The surface this binder covers on its target, a SLAP domain-containing protein from Bacillales, has two parts. One is a mostly helical stretch mixing charged and uncharged side chains, and the other is a neighbouring group of strands with exposed hydrophobic ones.

Target sequence: MQHLQFETAWDKTLSAKDRHFIQEIFLETRISASKENILFTPLWQAVNHQGALLVTVLIHNFSTRALSFNDQTLLYLENGETVAEYSFTLPQLNITGKTSMPWTFIFPATRLNQQPLFENGELVIPE

Starting binder, a 94-residue miniprotein: NKYGLTKEDLKELKEDVDDYLFANGIPFSPESQLTLEDLANILEAFKEAVKDKKKQALAQKAIDILRELIAEGNDEEVPADFPFHFLYVYIYHQ

Predicted structure:
């Protein structure tokens, strides 16, 4: 059975409304529709005061093995176009098997290929 | 003012809290509405994490005001991207 977990700092700071929203998205998406082991379900996006793009997703680890990010390239796409590309090494993030966890992937402003529209955004692992 | 917080203090606090959330990969939800308790909880987490005594004291002043408002039965909600404007209005329009 897929489980929803929150990293400790998230658990301390997440608003009641955002927690409820994430829980609802988890219930809607906790069953894999395909054979993919990893799925990023969009939650929200923002740009911070330094121009960095913050892409918040619910990470689904549908496998039985722990998931971590070590020099892992991710693409943020809007309408099929690559808005940002960056490689992530996140030693603090370890997602156990059959576990979903929200996370924010931060793309430096210098890695943006175009202005984000915040429409139909998705986070993908390139092939 | 009687709380010892200036507009500049609140701006600095907002920037520091945003940096704390960013550094820890915690969600920045600019469109979310925060309860006063949500905001107080965020400030408590920030205060616990920061080592600078001046920043701790600033956060504590804001927390004290929020807890007072909550105890008085205020159930206001504030936008996540502009949460401290409410405190500024409260402080200067007492």
């Amino acid at each position: 059975m897929q489980h929803l977990q929150f990293e400790t700092a998230w658990d301390k700071t997440l608003s009641a409304k955002d927690r409820h929203f994430i829980q609802e998205i988890f219930l809607e998406t906790r069953i894999s529709a395909s054979k993919e082991n990893i799925l990023f379900t969009p939650l929200w996006q923002a740009v911070n005061h330094q121009g960095a793009l913050l892409v918040t997703v619910l990470i689904h680890n549908f496998s039985t093995r722990a998931l971590s990010f070590n020099d892992q390239t991710l693409l943020y796409l809007e309408n099929g176009e690559t808005v940002a590309e960056y490689s992530f090494t996140l030693p603090q993030l370890n997602i156990t098997g059959k576990t979903s966890m929200p996370w924010t992937f931060i793309f430096p402003a210098t890695r943006l290929n175009q202005q984000p529209l915040f429409e139909n955004g998705e986070l993908v692992i390139p092939e | 003012n009687k709380y010892g917080l200036t507009k500049e203090d609140l701006k600095e606090l907002k920037e520091d809290v945003d940096d704390y959330l960013f550094a820890n990969g915690i969600p920045f939800s600019p469109e979310s509405q925060l309860t006063l308790e949500d905001l107080a909880n965020i400030l408590e987490a920030f205060k616990e994490a920061v080592k600078d005594k001046k920043k701790q004291a600033l956060a504590q002043k804001a927390i004290d005001i929020l807890r007072e408002l909550i105890a008085e039965g205020n159930d206001e909600e504030v936008p996540a991207d502009f949460p401290f404007h409410f405190l500024y209005v409260y402080i200067y329009h007492q």

The binder's first helix and the loop after it lie across both parts, while its second helix follows the target's helical stretch. All structures and binding effects here are computed predictions, not experimental findings.

## Mutant 1: F22→L

By the model's reckoning, the F22→L variant binds about as well as the starting design, which remains the running best. On the binder's first helix, either side chain rests against the target's I106, so this hydrophobic contact apparently needs no aromatic ring.

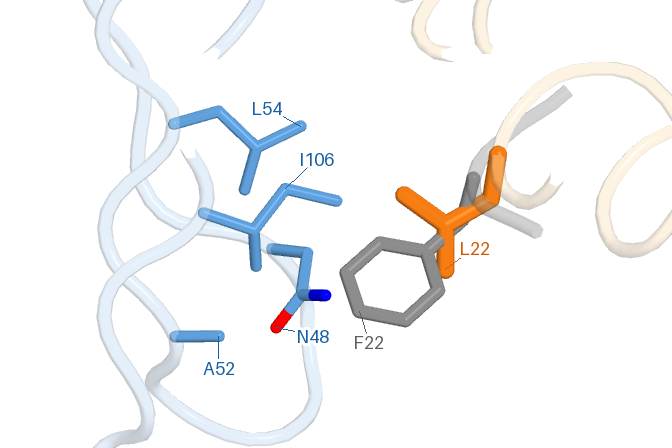
F22→L near target N48, L54 and I106, with the old side chain gray, the new one orange and target residues blue. In every panel, a dashed line is a polar contact in that particular model; the discussion ignores those that don't recur across predictions.

## Mutant 2: F28→P and L58→R

Introduce F28→P and L58→R and you get a large predicted improvement in binding, making this the running best. In the loop, F28's backbone hydrogen bond to target W44 disappears, and proline only grazes the surface. Position 58, on the third helix, has no lasting target contact either way.

The binder's F22 shifts from target I106 to L54, while its P27 leaves target W10 and its S32 stops bonding to target D18. These contacts don't explain the gain. Proline may stiffen the loop usefully, but neither change is tested alone.

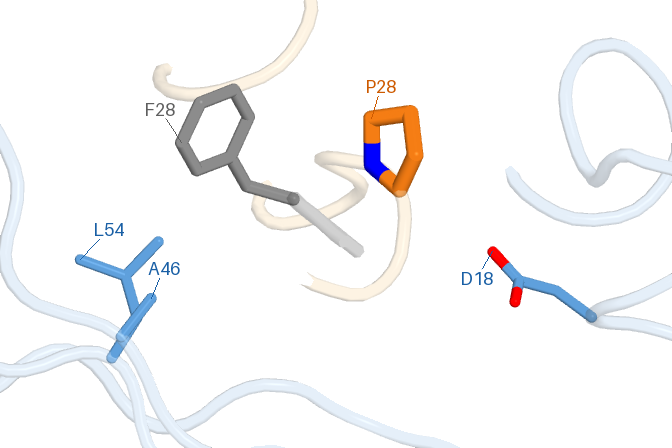
F28→P beside target D18, A46 and L54.

## Mutant 3: Q33→L and V89→Q

The Q33→L, V89→Q mutant should bind far less avidly than the running best. Loop position 33 just brushes target K17 before and after, and position 89, on the fourth helix, makes no steady contact. The interface offers no explanation, so the cost may lie in the binder's own fold.

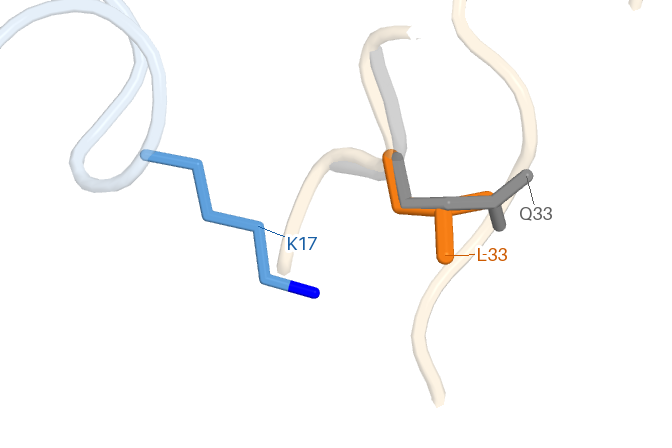
Q33→L beside target K17.

## Mutant 4: F22→D

Owing to F22→D, the modelled complex weakens. Phenylalanine lies against target N48 and L54, whereas aspartate hydrogen-bonds to N48 and abandons L54. The binder's L21 and P27 also lose their packing. Since leucine was tolerated earlier, hydrophobic cover seems worth more here than a new polar bond.

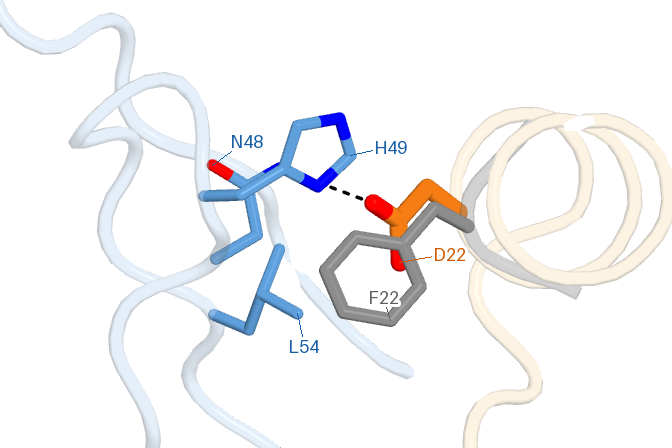
F22→D among target N48, H49 and L54.

## Mutant 5: D38→V and I42→Y

Judged against the running best, D38→V with I42→Y confers greatly diminished predicted binding, with no reliable placement on the target. On the second helix, D38 had touched target S15 and bonded to the backbone of A16, while I42 sat against target T13. Either the lost carboxylate or the bulky new ring could be responsible.

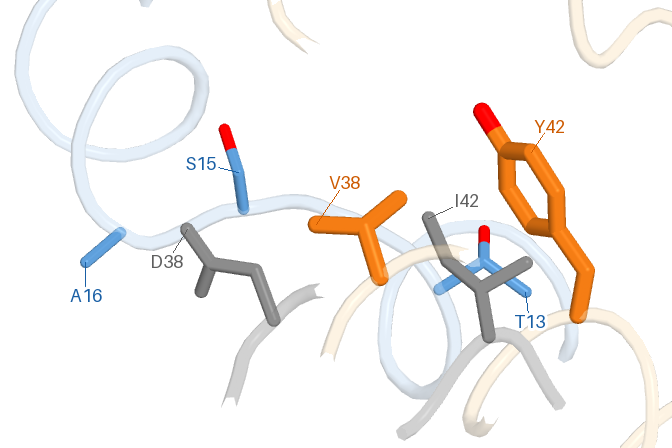
D38→V and I42→Y near target T13, S15 and A16.

## Mutant 6: S29→Y and D38→S

By the model's reckoning, the S29→Y, D38→S variant is a much weaker binder, and its position is uncertain. The loop's small S29 had hydrogen-bonded to target D18 while tucked against W44, where tyrosine may not fit. Serine at 38 also lacks aspartate's charge and reach, so the blame can't be assigned.

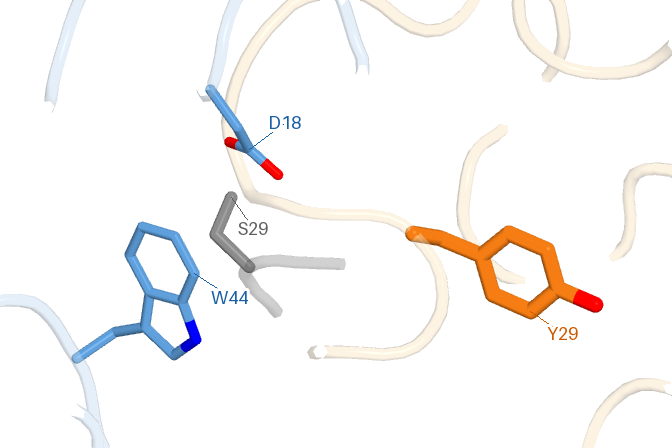
S29→Y near target D18 and W44, with the variant laid onto the earlier design's pose.

## Mutant 7: S32→T and L39→I

Introduce S32→T and L39→I and predicted binding improves, so both are carried forward. The loop's S32 hardly reached target D18, but threonine packs against it and forms a hydrogen bond, perhaps because its methyl group helps orient the hydroxyl. Position 39, on the second helix, has no steady target contact, though it could contribute through the fold.

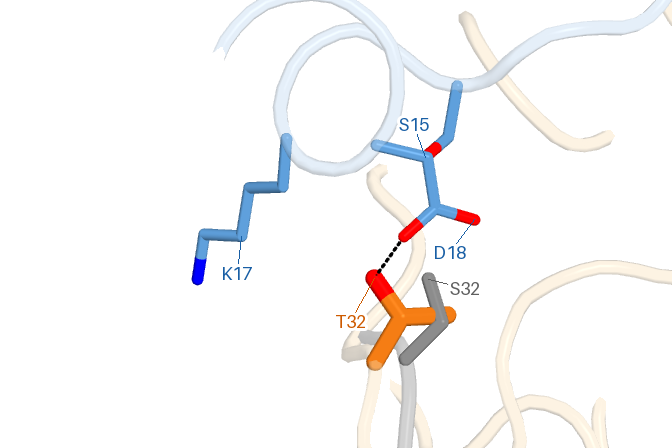
S32→T beside target S15, K17 and D18.

## Mutant 8: P27→V and D38→N

The P27→V, D38→N mutant should bind much less avidly than the running best. Loop valine keeps proline's contact with target L54, reaches T104 and makes a backbone hydrogen bond to W44, with further gains nearby. Asparagine still touches target S15 but loses the bond to A16.

The binder's T32 also loses its bond to target D18, and its E77 the salt bridge to target K17. Losses along the helical stretch may outweigh the gains on the strands.

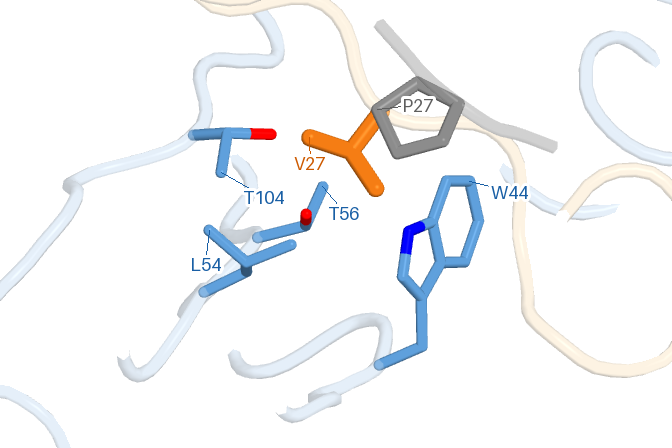
P27→V near target W44, L54, T56 and T104.

## Mutant 9: A45→G

Owing to A45→G, the modelled complex weakens sharply. Alanine only skims target K12 and T13, and glycine skims just T13. That seems too little to explain the drop, and glycine's tendency to destabilize helices may matter more in this second-helix position.

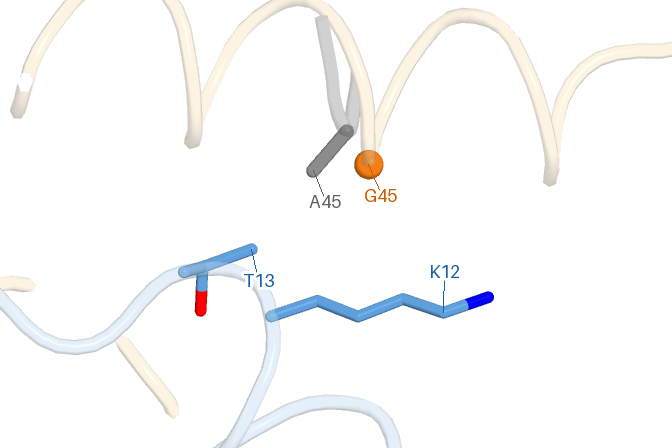
A45→G opposite target K12 and T13.

## Mutant 10: D38→T

Judged against the running best, D38→T confers far poorer predicted binding, with no dependable docking. This time position 38 changes alone. A branched, neutral side chain apparently cannot stand in for the carboxylate beside target S15 and the A16 backbone.

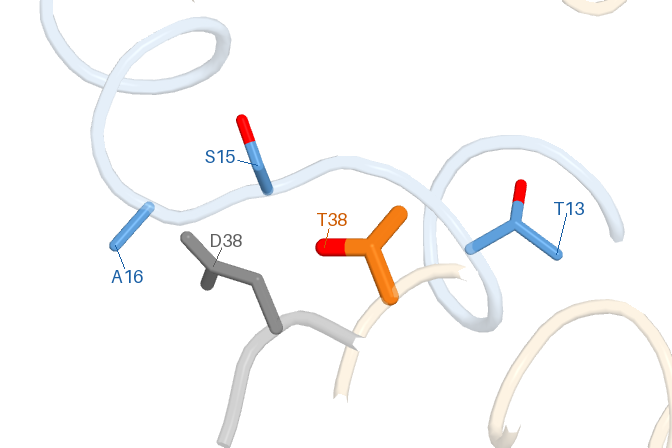
D38→T near target T13, S15 and A16.

## Mutant 11: A23→S and E77→D

By the model's reckoning, the A23→S, E77→D variant is a weaker binder than the running best. First-helix position 23 still grazes target I106, and loop position 77 keeps its salt bridge to target K17. The contacts leave the decline unexplained, though a shorter acid or serine's lower helix preference might contribute.

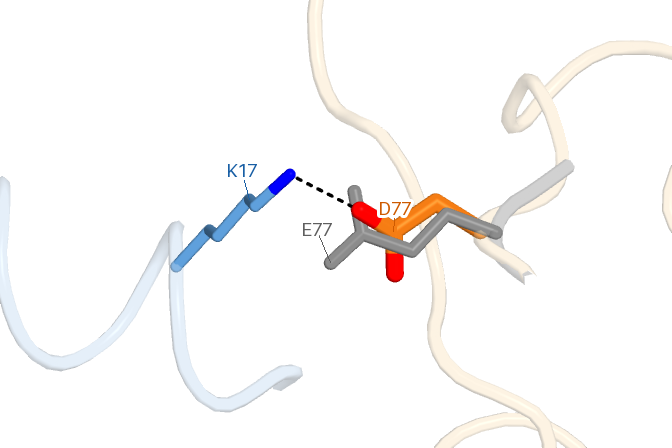
E77→D beside target K17.

## Mutant 12: A45→E

Introduce A45→E and you get a steep predicted decline, with no convincing bound arrangement. An acid near target K12 looks attractive, but there may be no room where alanine sat. Together with the glycine result, this suggests a need for something small and helix-friendly.

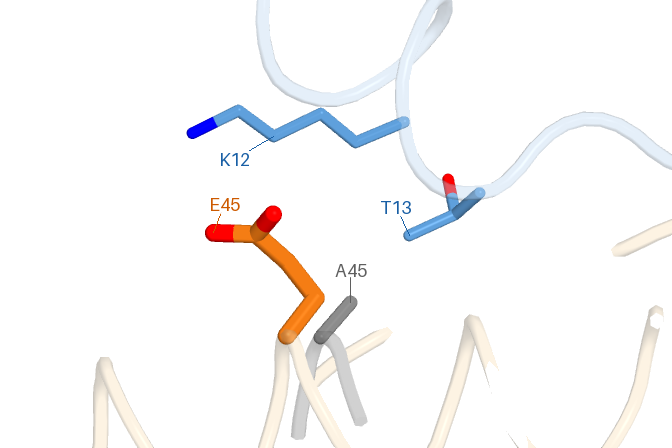
A45→E opposite target K12 and T13.

## Mutant 13: G25→S and I26→M

The G25→S, I26→M mutant should bind far less avidly than the running best. In the loop, serine keeps glycine's bond to target T104 and adds contacts with W10 and W103, while methionine covers target A9, W10 and T13 as isoleucine did.

However, the binder's F22 leaves target N48, and its S29 loses a hydrogen bond to target D18. The loop may depend on glycine's backbone freedom or on isoleucine's shape.

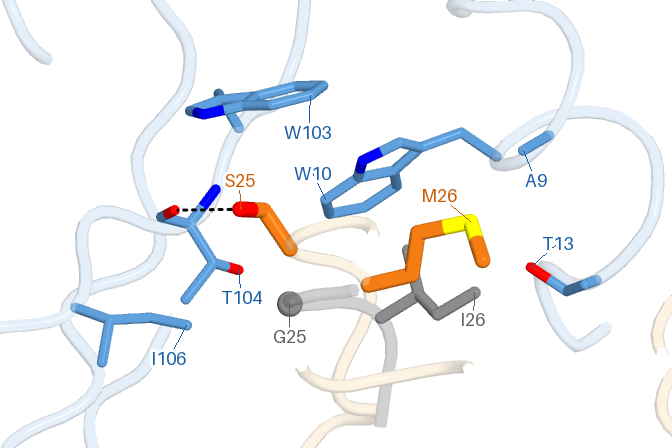
G25→S and I26→M among target A9, W10, T13, W103 and T104.

## Mutant 14: N41→W and I42→L

Owing to N41→W and I42→L, the modelled complex weakens greatly and has no well-defined arrangement. N41 had only brushed target K12, and I42 had rested on T13. Tryptophan could crowd the second helix off the surface, although leucine's different branching may also count.

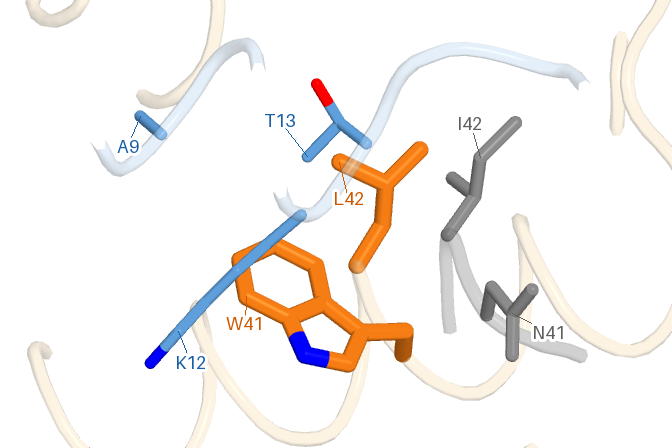
N41→W and I42→L near target A9, K12 and T13.

## Mutant 15: D38→H

Judged against the running best, D38→H confers much weaker predicted binding and no trustworthy placement. Histidine can form hydrogen bonds, but it is larger than aspartate and lacks its negative charge. The site by target S15 and A16 seems to favor a compact acid.

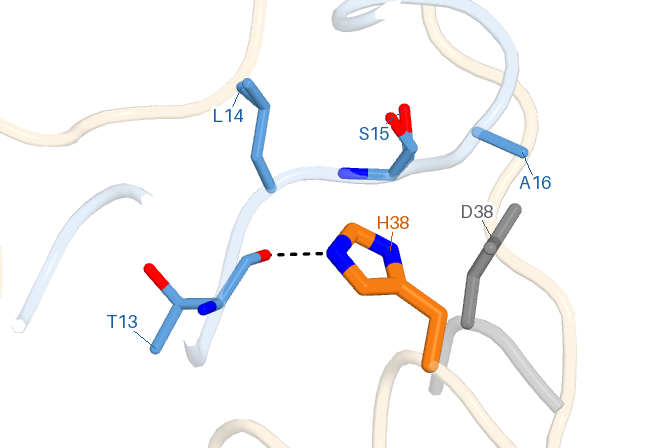
D38→H beside target T13, L14, S15 and A16.

## Mutant 16: E48→R and E77→R

By the model's reckoning, the E48→R, E77→R variant is a far weaker binder that cannot be placed with confidence. E48, on the second helix, had paired with target K12, and E77 with target K17. Reversing both charges probably turns attraction into repulsion, though their separate shares are unknown.

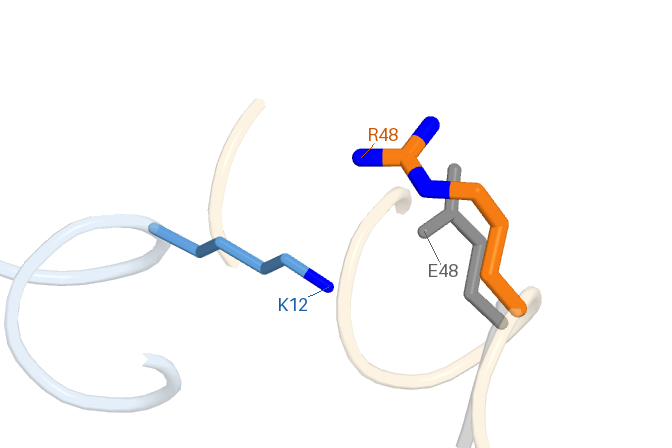
E48→R beside target K12.

## Mutant 17: P27→A

Introduce P27→A and you get an improvement in predicted binding, and a new running best. Alanine gives up proline's contact with target L54, settles against T104 and makes backbone hydrogen bonds to W44 and T104. Unlike proline, it has a backbone NH to donate. Valine had one too, but came paired with D38→N.

The binder's F22 regains target I106, its A23 bonds to target Q92 and its N24 meets target A9. These gains seem to outweigh the binder's losses: I26's contact with target T13, an S29 bond to target D18 and D38's bond to target A16. That last bond is therefore unlikely to be aspartate's whole value.

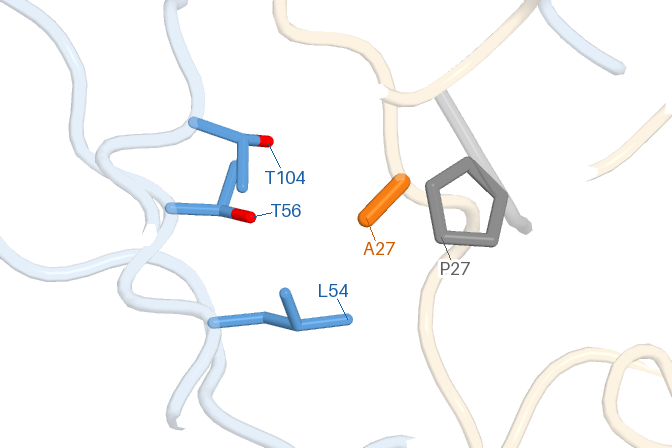
P27→A near target L54, T56 and T104.

## Mutant 18: L21→T

The L21→T mutant should bind much less avidly than the running best. Leucine reaches from the first helix to target T13, and the shorter threonine loses that contact. Threonine's poorer fit in a helix may add to the cost.

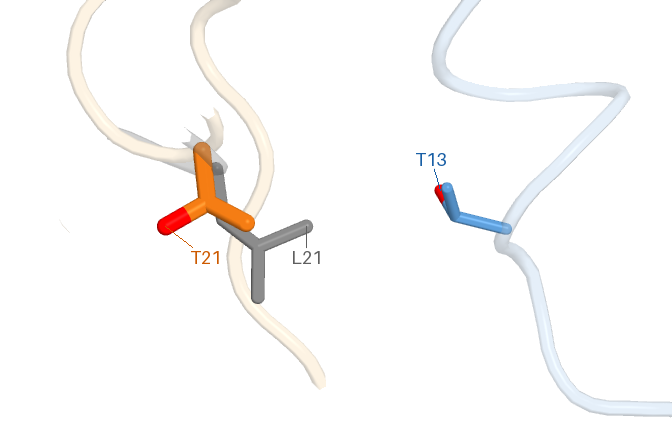
L21→T opposite target T13.

## Mutant 19: Y20→E and P28→K

Owing to Y20→E and P28→K, the modelled complex weakens severely. First-helix Y20 loses its light touch on target A9 and T13. Lysine at 28 lies against T13 and bonds to its backbone, but the binder's A23 loses its bond to target Q92. Losing the aromatic ring or proline's rigidity may outweigh the new contact.

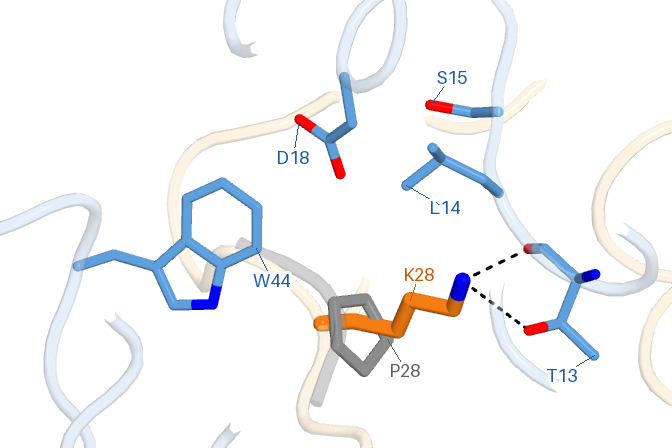
P28→K among target T13, L14, S15, D18 and W44.

## What this target wants

The best design overall is mutant 17, carrying P27→A, F28→P, S32→T, L39→I and L58→R. It is predicted to bind far better than the start, through a confidently modelled interface.

Final binder: NKYGLTKEDLKELKEDVDDYLFANGIAPSPETQLTLEDIANILEAFKEAVKDKKKQARAQKAIDILRELIAEGNDEEVPADFPFHFLYVYIYHQ

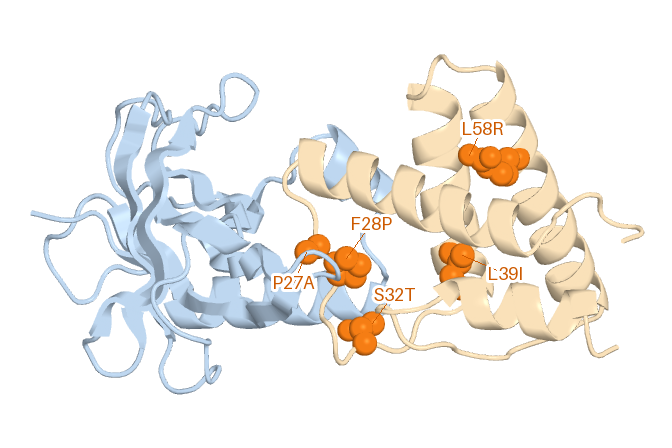
The final complex, with the target pale blue, the binder pale orange and side chains that differ from the start as orange spheres.

The predictions favor hydrophobic side chains at binder positions 21 and 22, covering target T13, L54 and I106. They favor a close-fitting loop, with G25 and A27 offering backbone to target W10, W44 and T104, and I26 resting on target A9 and W10. The best loop also has proline at 28 and small hydroxyl residues at 29 and 32 near target D18, though these were only tested in paired changes.

Along the second helix, they favor aspartate at 38 and alanine at 45, with I42 kept against target T13. Glutamates at binder positions 48 and 77 complement the target's K12 and K17.

They argue against replacing D38, reversing both of those glutamates, putting an acid at 22 or adding bulk where the second helix meets the target. Extra contacts alone are a poor guide, since several mutants gain them and still lose predicted binding.